# Fitting an antibody to a PadR family regulator

The surface this antibody covers is mostly helix, edged by a little strand and loop, with acidic, basic and hydrophobic side chains side by side. It belongs to a bacterial PadR family transcriptional regulator. Every structure and effect on binding here is a computed best guess, not a measurement.

Target sequence: MYYPIPSPVIEFLVLGIVAEQDSYGYEISQTLKLLTPIKESTLYPILKKMELSAYLETYSEAHQGRQRKYYRRTTLGSQQFTYLEEEWLRYSAAILDMAKGRLKK

Starting antibody Fv: VH: QVQLVQSGAEVKKPGASVKVSCKAFGYISRNSGSHWVRQAPGQGLEWVGWIEPSDGYTNYAQKFQGRVTMTRDTSISTAYMELSRLRSDDTAVYYCARNLLLGFRLGIWGQGTMVTVSS VL: DIQMTQSPSSVSASVGDRVTIACRASESFYTVVNWYQQRPGKAPQLLIYANYNLQSGVPSRFSGSGSGTDFTLTINSLQPEDFATYYCQQSSNGLATFGGGTKLEIK

Modelled complex:
């Protein structure tokens, strides 16, 4: 990916990932690595912030013999996902419009 | 690949309720919201609201607040819209639609369900 | 409450003509607009998303443009199958609104 991916976009992607299926931190990081070389040291503070913001909730479950901290998207998280999706569409459209000389006021 | 099949036409009296179903065949992401859009005879499209399949979060157009309830049963891939206290100006074709991955891009539509409200 | 105003409400044109349909949002400097085509007796179909992106399978004679509050759908070289009603649609704050529609009729 040529452009760096800022934290709000990572939050948007995480909300999409866990809505498909509840997921744990390592699994989320591997999914994100399909798009960007994200470090766990960058991801885990973002996950913690999202939990504190009540966009995610957590529970512990055994997976493959290990205790894993799973993330589930809350109703507030679904609301945030819709907001971030709308903002991404506006952001990307505005960037392209300005770069191509189509934006007017 | 994805098909939405809606329940059949309904005839109702004023004051009654109607519940329309929309069953999805094929794969649809749990992030693909279920939307309802109506169209009165000879009129334009009117967005009613949507429901998020993953957790049941809903948002309704202000005009329908207090009269509409949207639900889903993910085990049978079916969304529902119930409209209560029907009046004659609720006579319309009711479409279900699913948004594509990004935004409210209503890319998959059901065939429509005619709801007629008459005395 | 964002309102979408479409103009004209109807237009009469011939096969081969170029037609432009306008849509205006009541608020917002950055509105993302989708366009739909509805043939008589059929469900609507998504035509253009996010202002100017063609949905898969849509012919290149269709194009979208605009920014801010003013948006247009253009059909170059009308074909017989293009005679339909066209709707613009926006979303904001988890709500959506359709324009009033533009009926495109054969002259």
């Amino acid at each position: 990916m040529y452009y760096p991916i800022p934290s709000p976009v990572i939050e948007f992607l995480v909300l999409g990932i866990v809505a498909e299926q509840d997921s744990y931190g390592y699994e989320i990081s591997q999914t994100l690595k399909l798009l960007t070389p994200i470090k766990e040291s960058t991801l885990y503070p973002i996950l913690k912030k999202m939990e504190l913001s009540a966009y995610l909730e957590t529970y512990s479950e055994a997976h493959q013999g290990r205790q894993r901290k799973y993330y589930r998207r809350t109703t507030l998280g679904s609301q945030q996902f819709t907001y971030l999706e709308e903002e991404w569409l506006r952001y990307s459209a505005a960037i392209l419009d300005m770069a191509k000389g189509r934006l007017k006021k | 690949q994805v098909q939405l099949v809606q329940s059949g036409a309904e005839v109702k009296k004023p004051g009654a309720s109607v519940k329309v179903s929309c069953k999805a065949f094929g794969y649809i992401s749990r992030n693909s919201g279920s939307h309802w859009v109506r169209q009165a005879p000879g009129q334009g499209l009117e967005w009613v609201g949507w429901i998020e399949p993953s957790d049941g979060y809903t948002n309704y157009a202000q005009k329908f607040q207090g009269r509409v309830t949207m639900t889903r049963d993910t085990s049978i891939s079916t969304a529902y819209m119930e409209l209560s206290r029907l009046r004659s100006d609720d006579t319309a074709v009711y479409y279900c639609a699913r948004n594509l991955l990004l935004g409210f891009r209503l890319g998959i539509w059901g065939q429509g369900t005619m709801v007629t409200v008459s005395s | 409450d964002i309102q979408m105003t479409q103009s004209p409400s109807s237009v009469s044109a011939s096969v081969g003509d170029r037609v432009t349909i306008a849509c205006r949002a009541s608020e917002s400097f950055y509105t993302v607009v989708n366009w739909y085509q509805q043939r008589p007796g059929k469900a609507p179909q998504l035509l253009i998303y996010a202002n100017y992106n063609l949905q898969s399978g849509v012919p290149s004679r269709f194009s979208g443009s605009g920014s801010g509050t003013d948006f247009t759908l253009t059909i170059n070289s009308l074909q017989p199958e293009d005679f339909a009603t066209y709707y613009c649609q926006q979303s904001s704050n988890g709500l959506a609104t359709f324009g009033g529609g533009t009926k495109l009729e054969i002259k």

Antibody residues are marked VH or VL and numbered sequentially along each chain. Each mutant is built from, and compared with, the best design so far, called the reference.

## 1. VH Tyr27Asn and Ser29Asp

Are these CDR-H1 changes harmful or helpful? The starting antibody has no reliable placement on the target, so the old contacts are unknown.

Prediction: Harmful, apparently. The mutant also lacks a reliable placement, leaving no contacts to explain why.

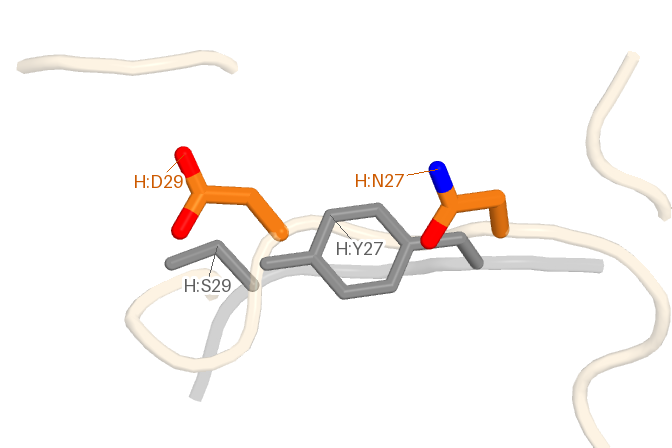
VH Tyr27Asn and Ser29Asp, with the old binder overlaid on the new pose, old side chains gray, new ones orange, and no target residue (otherwise blue) close enough to draw. Dashes in these pictures mark polar contacts in a single prediction; the text counts only contacts that most of the models share.

## 2. VH Arg105Glu and VL Phe29Asp

Do acids at these CDR-H3 and CDR-L1 positions, whose contacts are also unknown, make the antibody stick better?

Prediction: No, modelled binding gets worse. Extra negative charge may suit this glutamate-bearing surface poorly, but no dependable pose supports that guess.

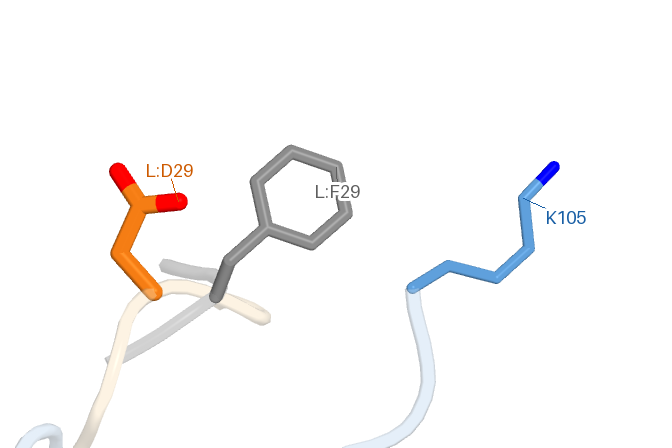
VL Phe29Asp with target Lys105.

## 3. VL Tyr52Asn and Ser92His

What is the verdict on these CDR-L2 and CDR-L3 changes? Neither old residue has known partners.

Prediction: Unfavourable; expected binding goes down. The pose remains too uncertain to offer a reason.

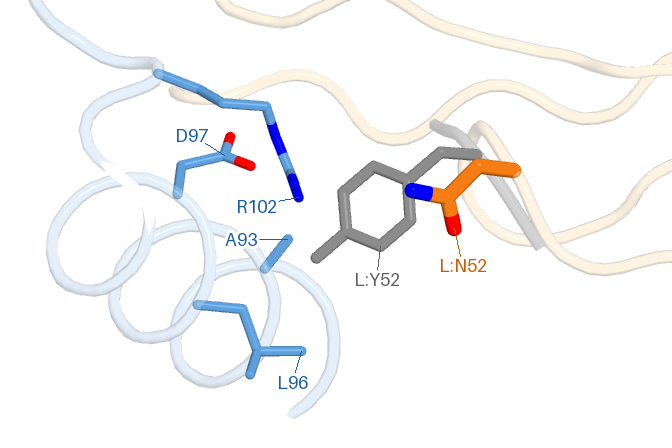
VL Tyr52Asn with target Ala93, Leu96, Asp97 and Arg102.

## 4. VH Ser29Arg and Glu52Ile

Should adding a base in CDR-H1 and removing an acid in CDR-H2 alter binding? Again, the old contacts are unknown.

Prediction: Yes, computed binding improves, and this becomes the reference.

A defined pose emerges. VH Arg29 lies against target Glu20 and forms a salt bridge with it, while VH Ile52 grazes target Arg73, Ser78 and Thr82. Better charge matching is a plausible reason, though neither change can be credited alone.

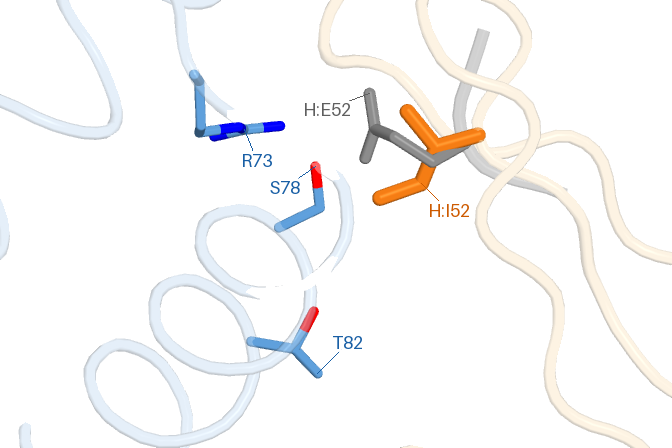
VH Glu52Ile with target Arg73, Ser78 and Thr82.

## 5. VH Arg30Tyr

In CDR-H1, VH Arg30 hydrogen-bonds to the backbone of target Glu20. Does tyrosine help or harm?

Prediction: It appears very harmful. The antibody no longer settles into a clear pose. A rigid, neutral ring probably cannot reproduce arginine's reach and charge.

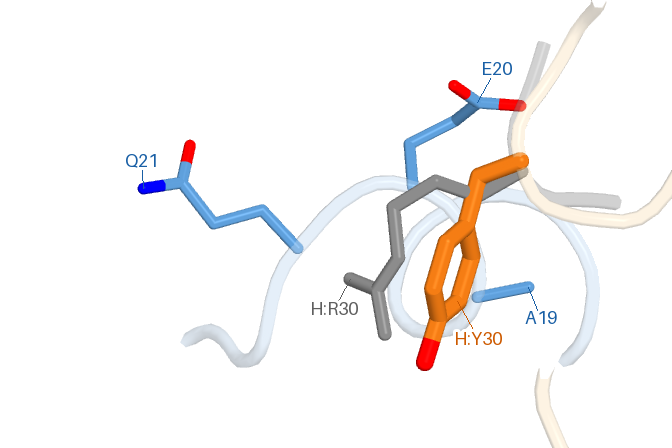
VH Arg30Tyr with target Ala19, Glu20 and Gln21.

## 6. VH Arg30His and Gly103Arg

VH Arg30 bonds to target Glu20's backbone, and the backbone of VH Gly103, in CDR-H3, bonds to target Glu85. Does replacing both tighten binding?

Prediction: No, modelled binding is far worse, and the pose becomes uncertain. Histidine may fall short of its partner, arginine may crowd the glycine's position, or both.

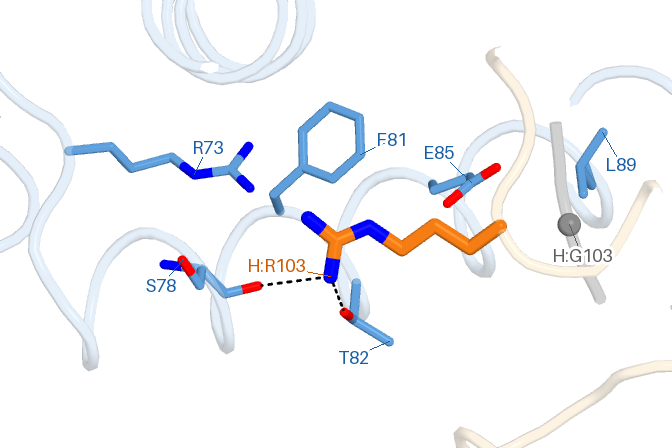
VH Gly103Arg with target residues including Phe81, Thr82, Glu85 and Leu89.

## 7. VL Gly94Glu

In CDR-L3, VL Gly94 hydrogen-bonds through its backbone to target Glu86. How does glutamate fare here?

Prediction: Very unfavourably; expected binding drops sharply. No trustworthy pose remains, perhaps because the change puts both bulk and negative charge beside a target acid.

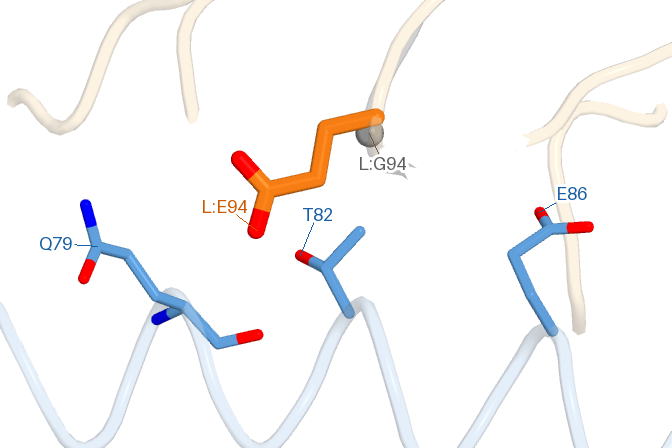
VL Gly94Glu with target Gln79, Thr82 and Glu86.

## 8. VH Gly103Pro

VH Gly103 offers its backbone to target Glu85. Should proline leave binding intact or change it?

Prediction: Change it, much for the worse, with no clear pose. Proline has no amide hydrogen to donate and restricts the backbone, either of which could undo that hydrogen bond.

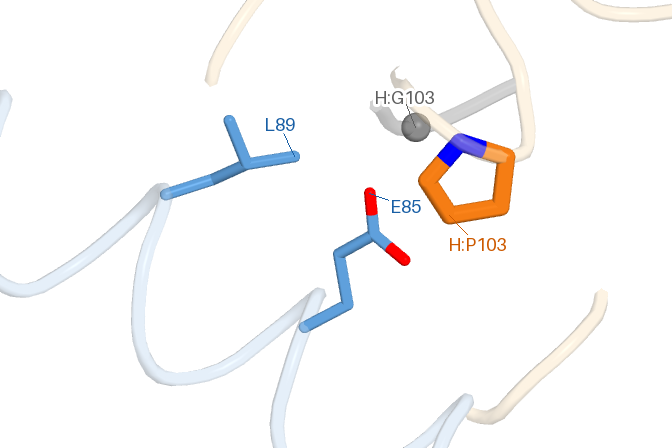
VH Gly103Pro with target Glu85 and Leu89.

## 9. VH Leu102Asn

VH Leu102, in CDR-H3, rests against target Glu85 and Leu89. Is asparagine harmful or helpful?

Prediction: Harmful, it seems. Asparagine touches the same residues, and VH Arg30 gains packing against target Glu20. A polar amide is probably a poorer neighbour for the target's leucine.

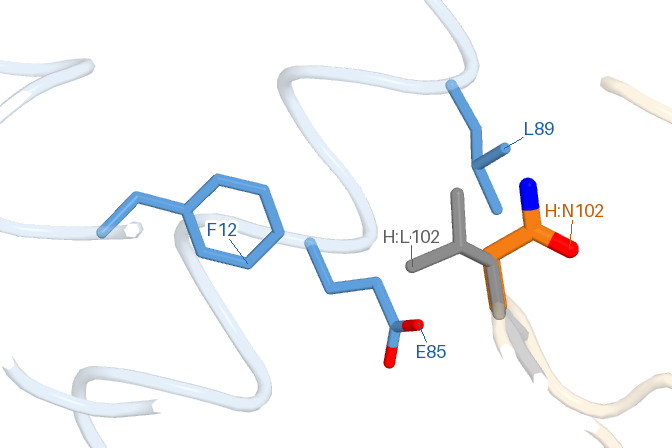
VH Leu102Asn with target Phe12, Glu85 and Leu89.

## 10. VH Arg29Pro and VL Phe29Met

VH Arg29 forms a salt bridge with target Glu20, and VL Phe29 leans on target Arg90. Do these replacements improve the grip?

Prediction: No, computed binding weakens.

Proline makes no lasting contact, and methionine only brushes target Arg90. VH Asn31 also loses its packing with target Ala19. These losses seem to outweigh a new salt bridge from VH Asp55 to target Arg73 and packing between VH Arg30 and target Glu20.

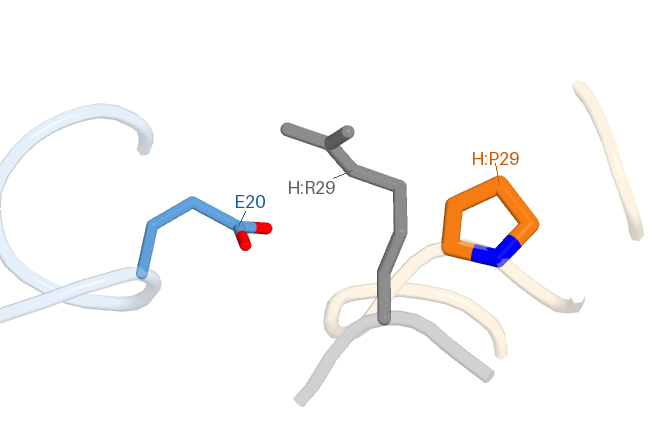
VH Arg29Pro with target Glu20.

## 11. VH Tyr57Thr and VL Tyr30Met

VH Tyr57, in CDR-H2, covers target Thr75, Ser78 and Gln79. VL Tyr30, in CDR-L1, lies across target Arg90, Ala93 and Ala94 and hydrogen-bonds to Asp97. What is the verdict on replacing both rings?

Prediction: Unfavourable; modelled binding falls.

Threonine keeps only target Ser78, and methionine only Ala94, so reduced coverage is the likely cause. Elsewhere, VH Arg30 gains contacts with target Ala19 and Glu20, while VH Asn31 slips off Ala19.

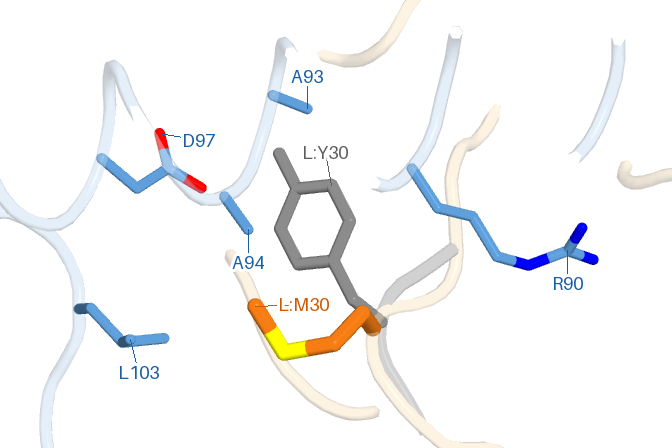
VL Tyr30Met with target Arg90, Ala93, Ala94, Asp97 and Leu103.

## 12. VH Arg30Ile and VL Gly94Lys

The old residues hydrogen-bond to target Glu20 and Glu86, respectively. Should we expect binding to shift?

Prediction: Yes, steeply downward, and the pose is unresolved. Both charges have now fared badly at VL 94, hinting at a size limit, although losing VH Arg30 could explain this result alone.

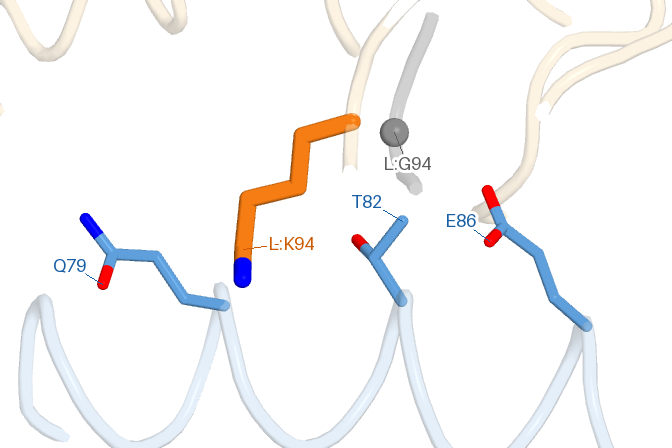
VL Gly94Lys with target Gln79, Thr82 and Glu86.

## 13. VH Arg105Trp and VL Gly94Leu

VH Arg105 only skims target Leu89, while VL Gly94 bonds to target Glu86. Do hydrophobic replacements help or harm?

Prediction: They apparently do great harm, leaving no reliable placement. CDR-L3 may need glycine's smallness or flexibility, but the tryptophan could also contribute.

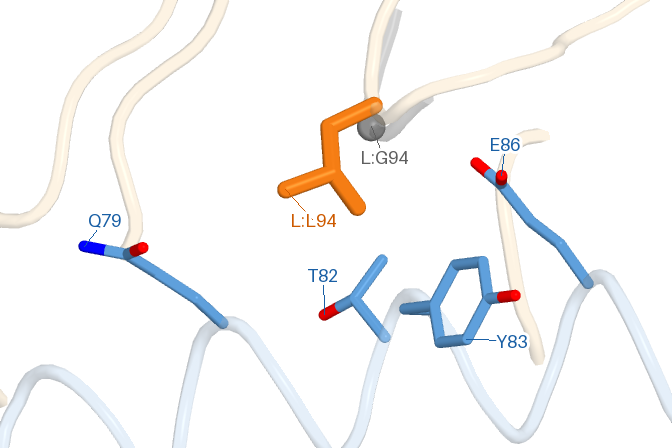
VL Gly94Leu with target Gln79, Thr82, Tyr83 and Glu86.

## 14. VH Tyr57Phe and VL Phe29Asn

VH Tyr57 covers target Thr75, Ser78 and Gln79, and VL Phe29 meets target Arg90. Does this mutant stick better?

Prediction: No, expected binding declines.

Phenylalanine preserves the tyrosine's packing, while VL Asn29 trades packing for a backbone hydrogen bond to target Arg90. VH Ser54 and Asp55 gain polar contacts, but VH Asn31 loses target Arg73 and Phe81, and VL Tyr30 loses target Ala93. The losses may dominate, though either change could be responsible.

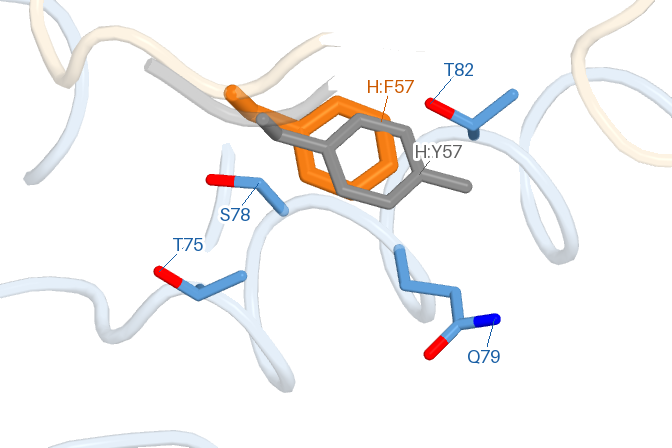
VH Tyr57Phe with target Thr75, Ser78, Gln79 and Thr82.

## 15. VH Gly33Arg and Ser54Asn

Neither old residue, in CDR-H1 and CDR-H2 respectively, touches the target consistently. What verdict do larger side chains earn?

Prediction: Favourable; computed binding goes up, making this the reference.

VH Arg33 forms a salt bridge with target Glu85 and a hydrogen bond with Thr82. VH Asn54 nestles against target Ala19 and bonds to its backbone, and VH Arg30 gains packing against target Glu20. Both changes plausibly help by reaching polar partners.

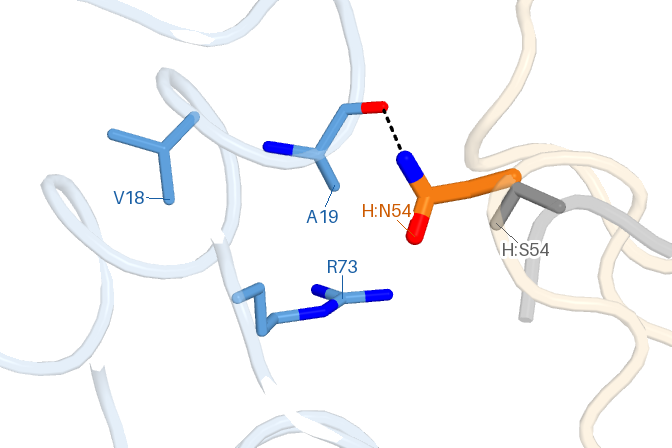
VH Ser54Asn with target Val18, Ala19 and Arg73.

## 16. VH Ile28Thr

VH Ile28, in CDR-H1, has no persistent target contact. Should threonine leave binding intact or change it?

Prediction: Change it, for the better. This becomes the reference.

Threonine makes no persistent contact either, and VL Tyr30 loses its hydrogen bonds to target Arg90 and Asp97 and its packing with Ala93. The contacts do not explain the gain.

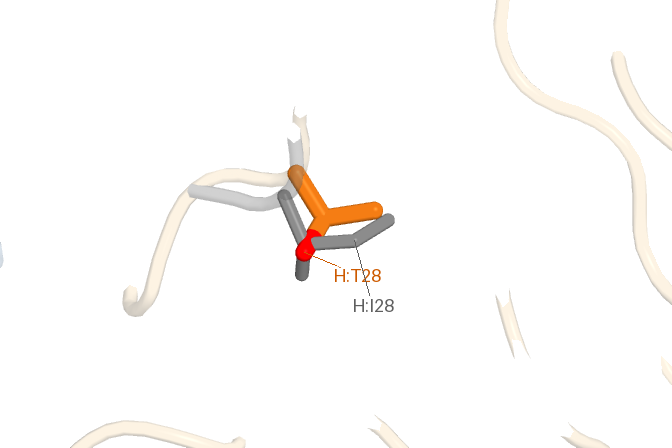
VH Ile28Thr, with no target residue near enough to draw.

## 17. VH Arg29Glu and VL Ser92Val

VH Arg29 rests against target Glu20, while VL Ser92 lightly contacts target Glu86 and Arg90. Are these changes harmful or helpful?

Prediction: Very harmful, apparently, and the pose loses definition. Repulsion between VH Glu29 and target Glu20 is a likely factor, though valine's share is unknown.

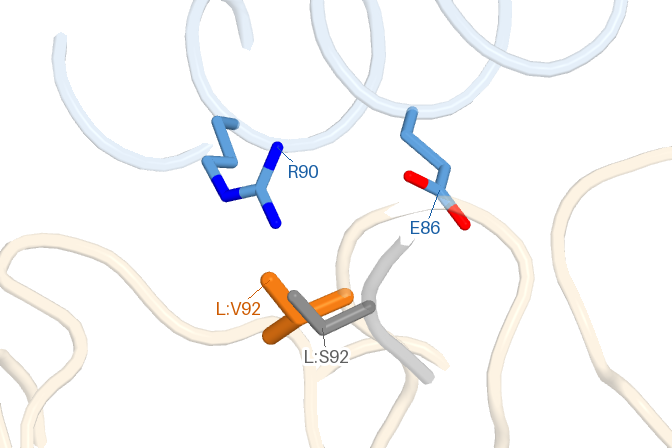
VL Ser92Val with target Glu86 and Arg90.

## What this target wants

The best design is mutant 16, carrying VH Ile28Thr, Ser29Arg, Gly33Arg, Glu52Ile and Ser54Asn. It is predicted to bind far better than the starting antibody, with moderate confidence in its interface.

Final sequence: VH: QVQLVQSGAEVKKPGASVKVSCKAFGYTRRNSRSHWVRQAPGQGLEWVGWIIPNDGYTNYAQKFQGRVTMTRDTSISTAYMELSRLRSDDTAVYYCARNLLLGFRLGIWGQGTMVTVSS VL: DIQMTQSPSSVSASVGDRVTIACRASESFYTVVNWYQQRPGKAPQLLIYANYNLQSGVPSRFSGSGSGTDFTLTINSLQPEDFATYYCQQSSNGLATFGGGTKLEIK

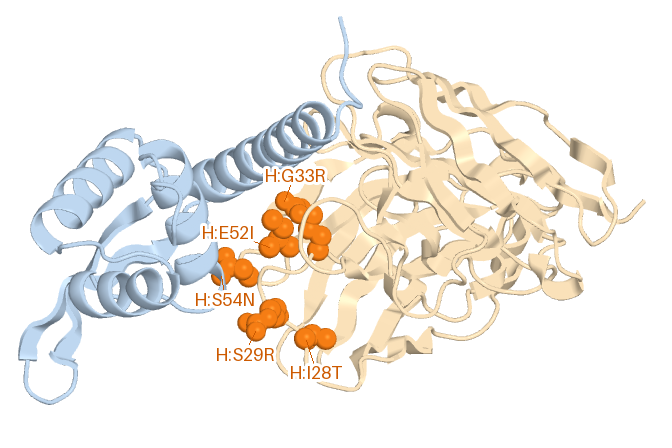
The final complex, with the target pale blue, the antibody pale orange and side chains that differ from the start as orange spheres.

The predictions favour positive charge and hydrogen-bond donors facing the target's glutamates. VH Arg29 and Arg30 meet target Glu20, and VH Arg33 pairs with target Glu85. Backbone bonds join VH Gly103 to target Glu85, and VL Asn93 and Gly94 to target Glu86. Short polar side chains at VH Asn31, Asn54 and Asp55 bond to target Arg73, Ala19 and Ser78, respectively.

Around these, the models favour hydrophobic or aromatic cover: VH Leu102 and VL Val32 on target Leu89, VH Tyr57 across target Thr75, Ser78 and Gln79, VL Tyr30 on target Ala94 and Leu103, and VL Tyr52 on target Asp97 and Arg102. They also prefer threonine to isoleucine at VH 28, for unclear reasons.

The predictions argue against placing acids beside the target's glutamates, making VH Leu102 polar, and replacing VH Arg30, VH Gly103 or VL Gly94. Removing the tyrosine rings also looks costly, though that evidence comes only from paired changes.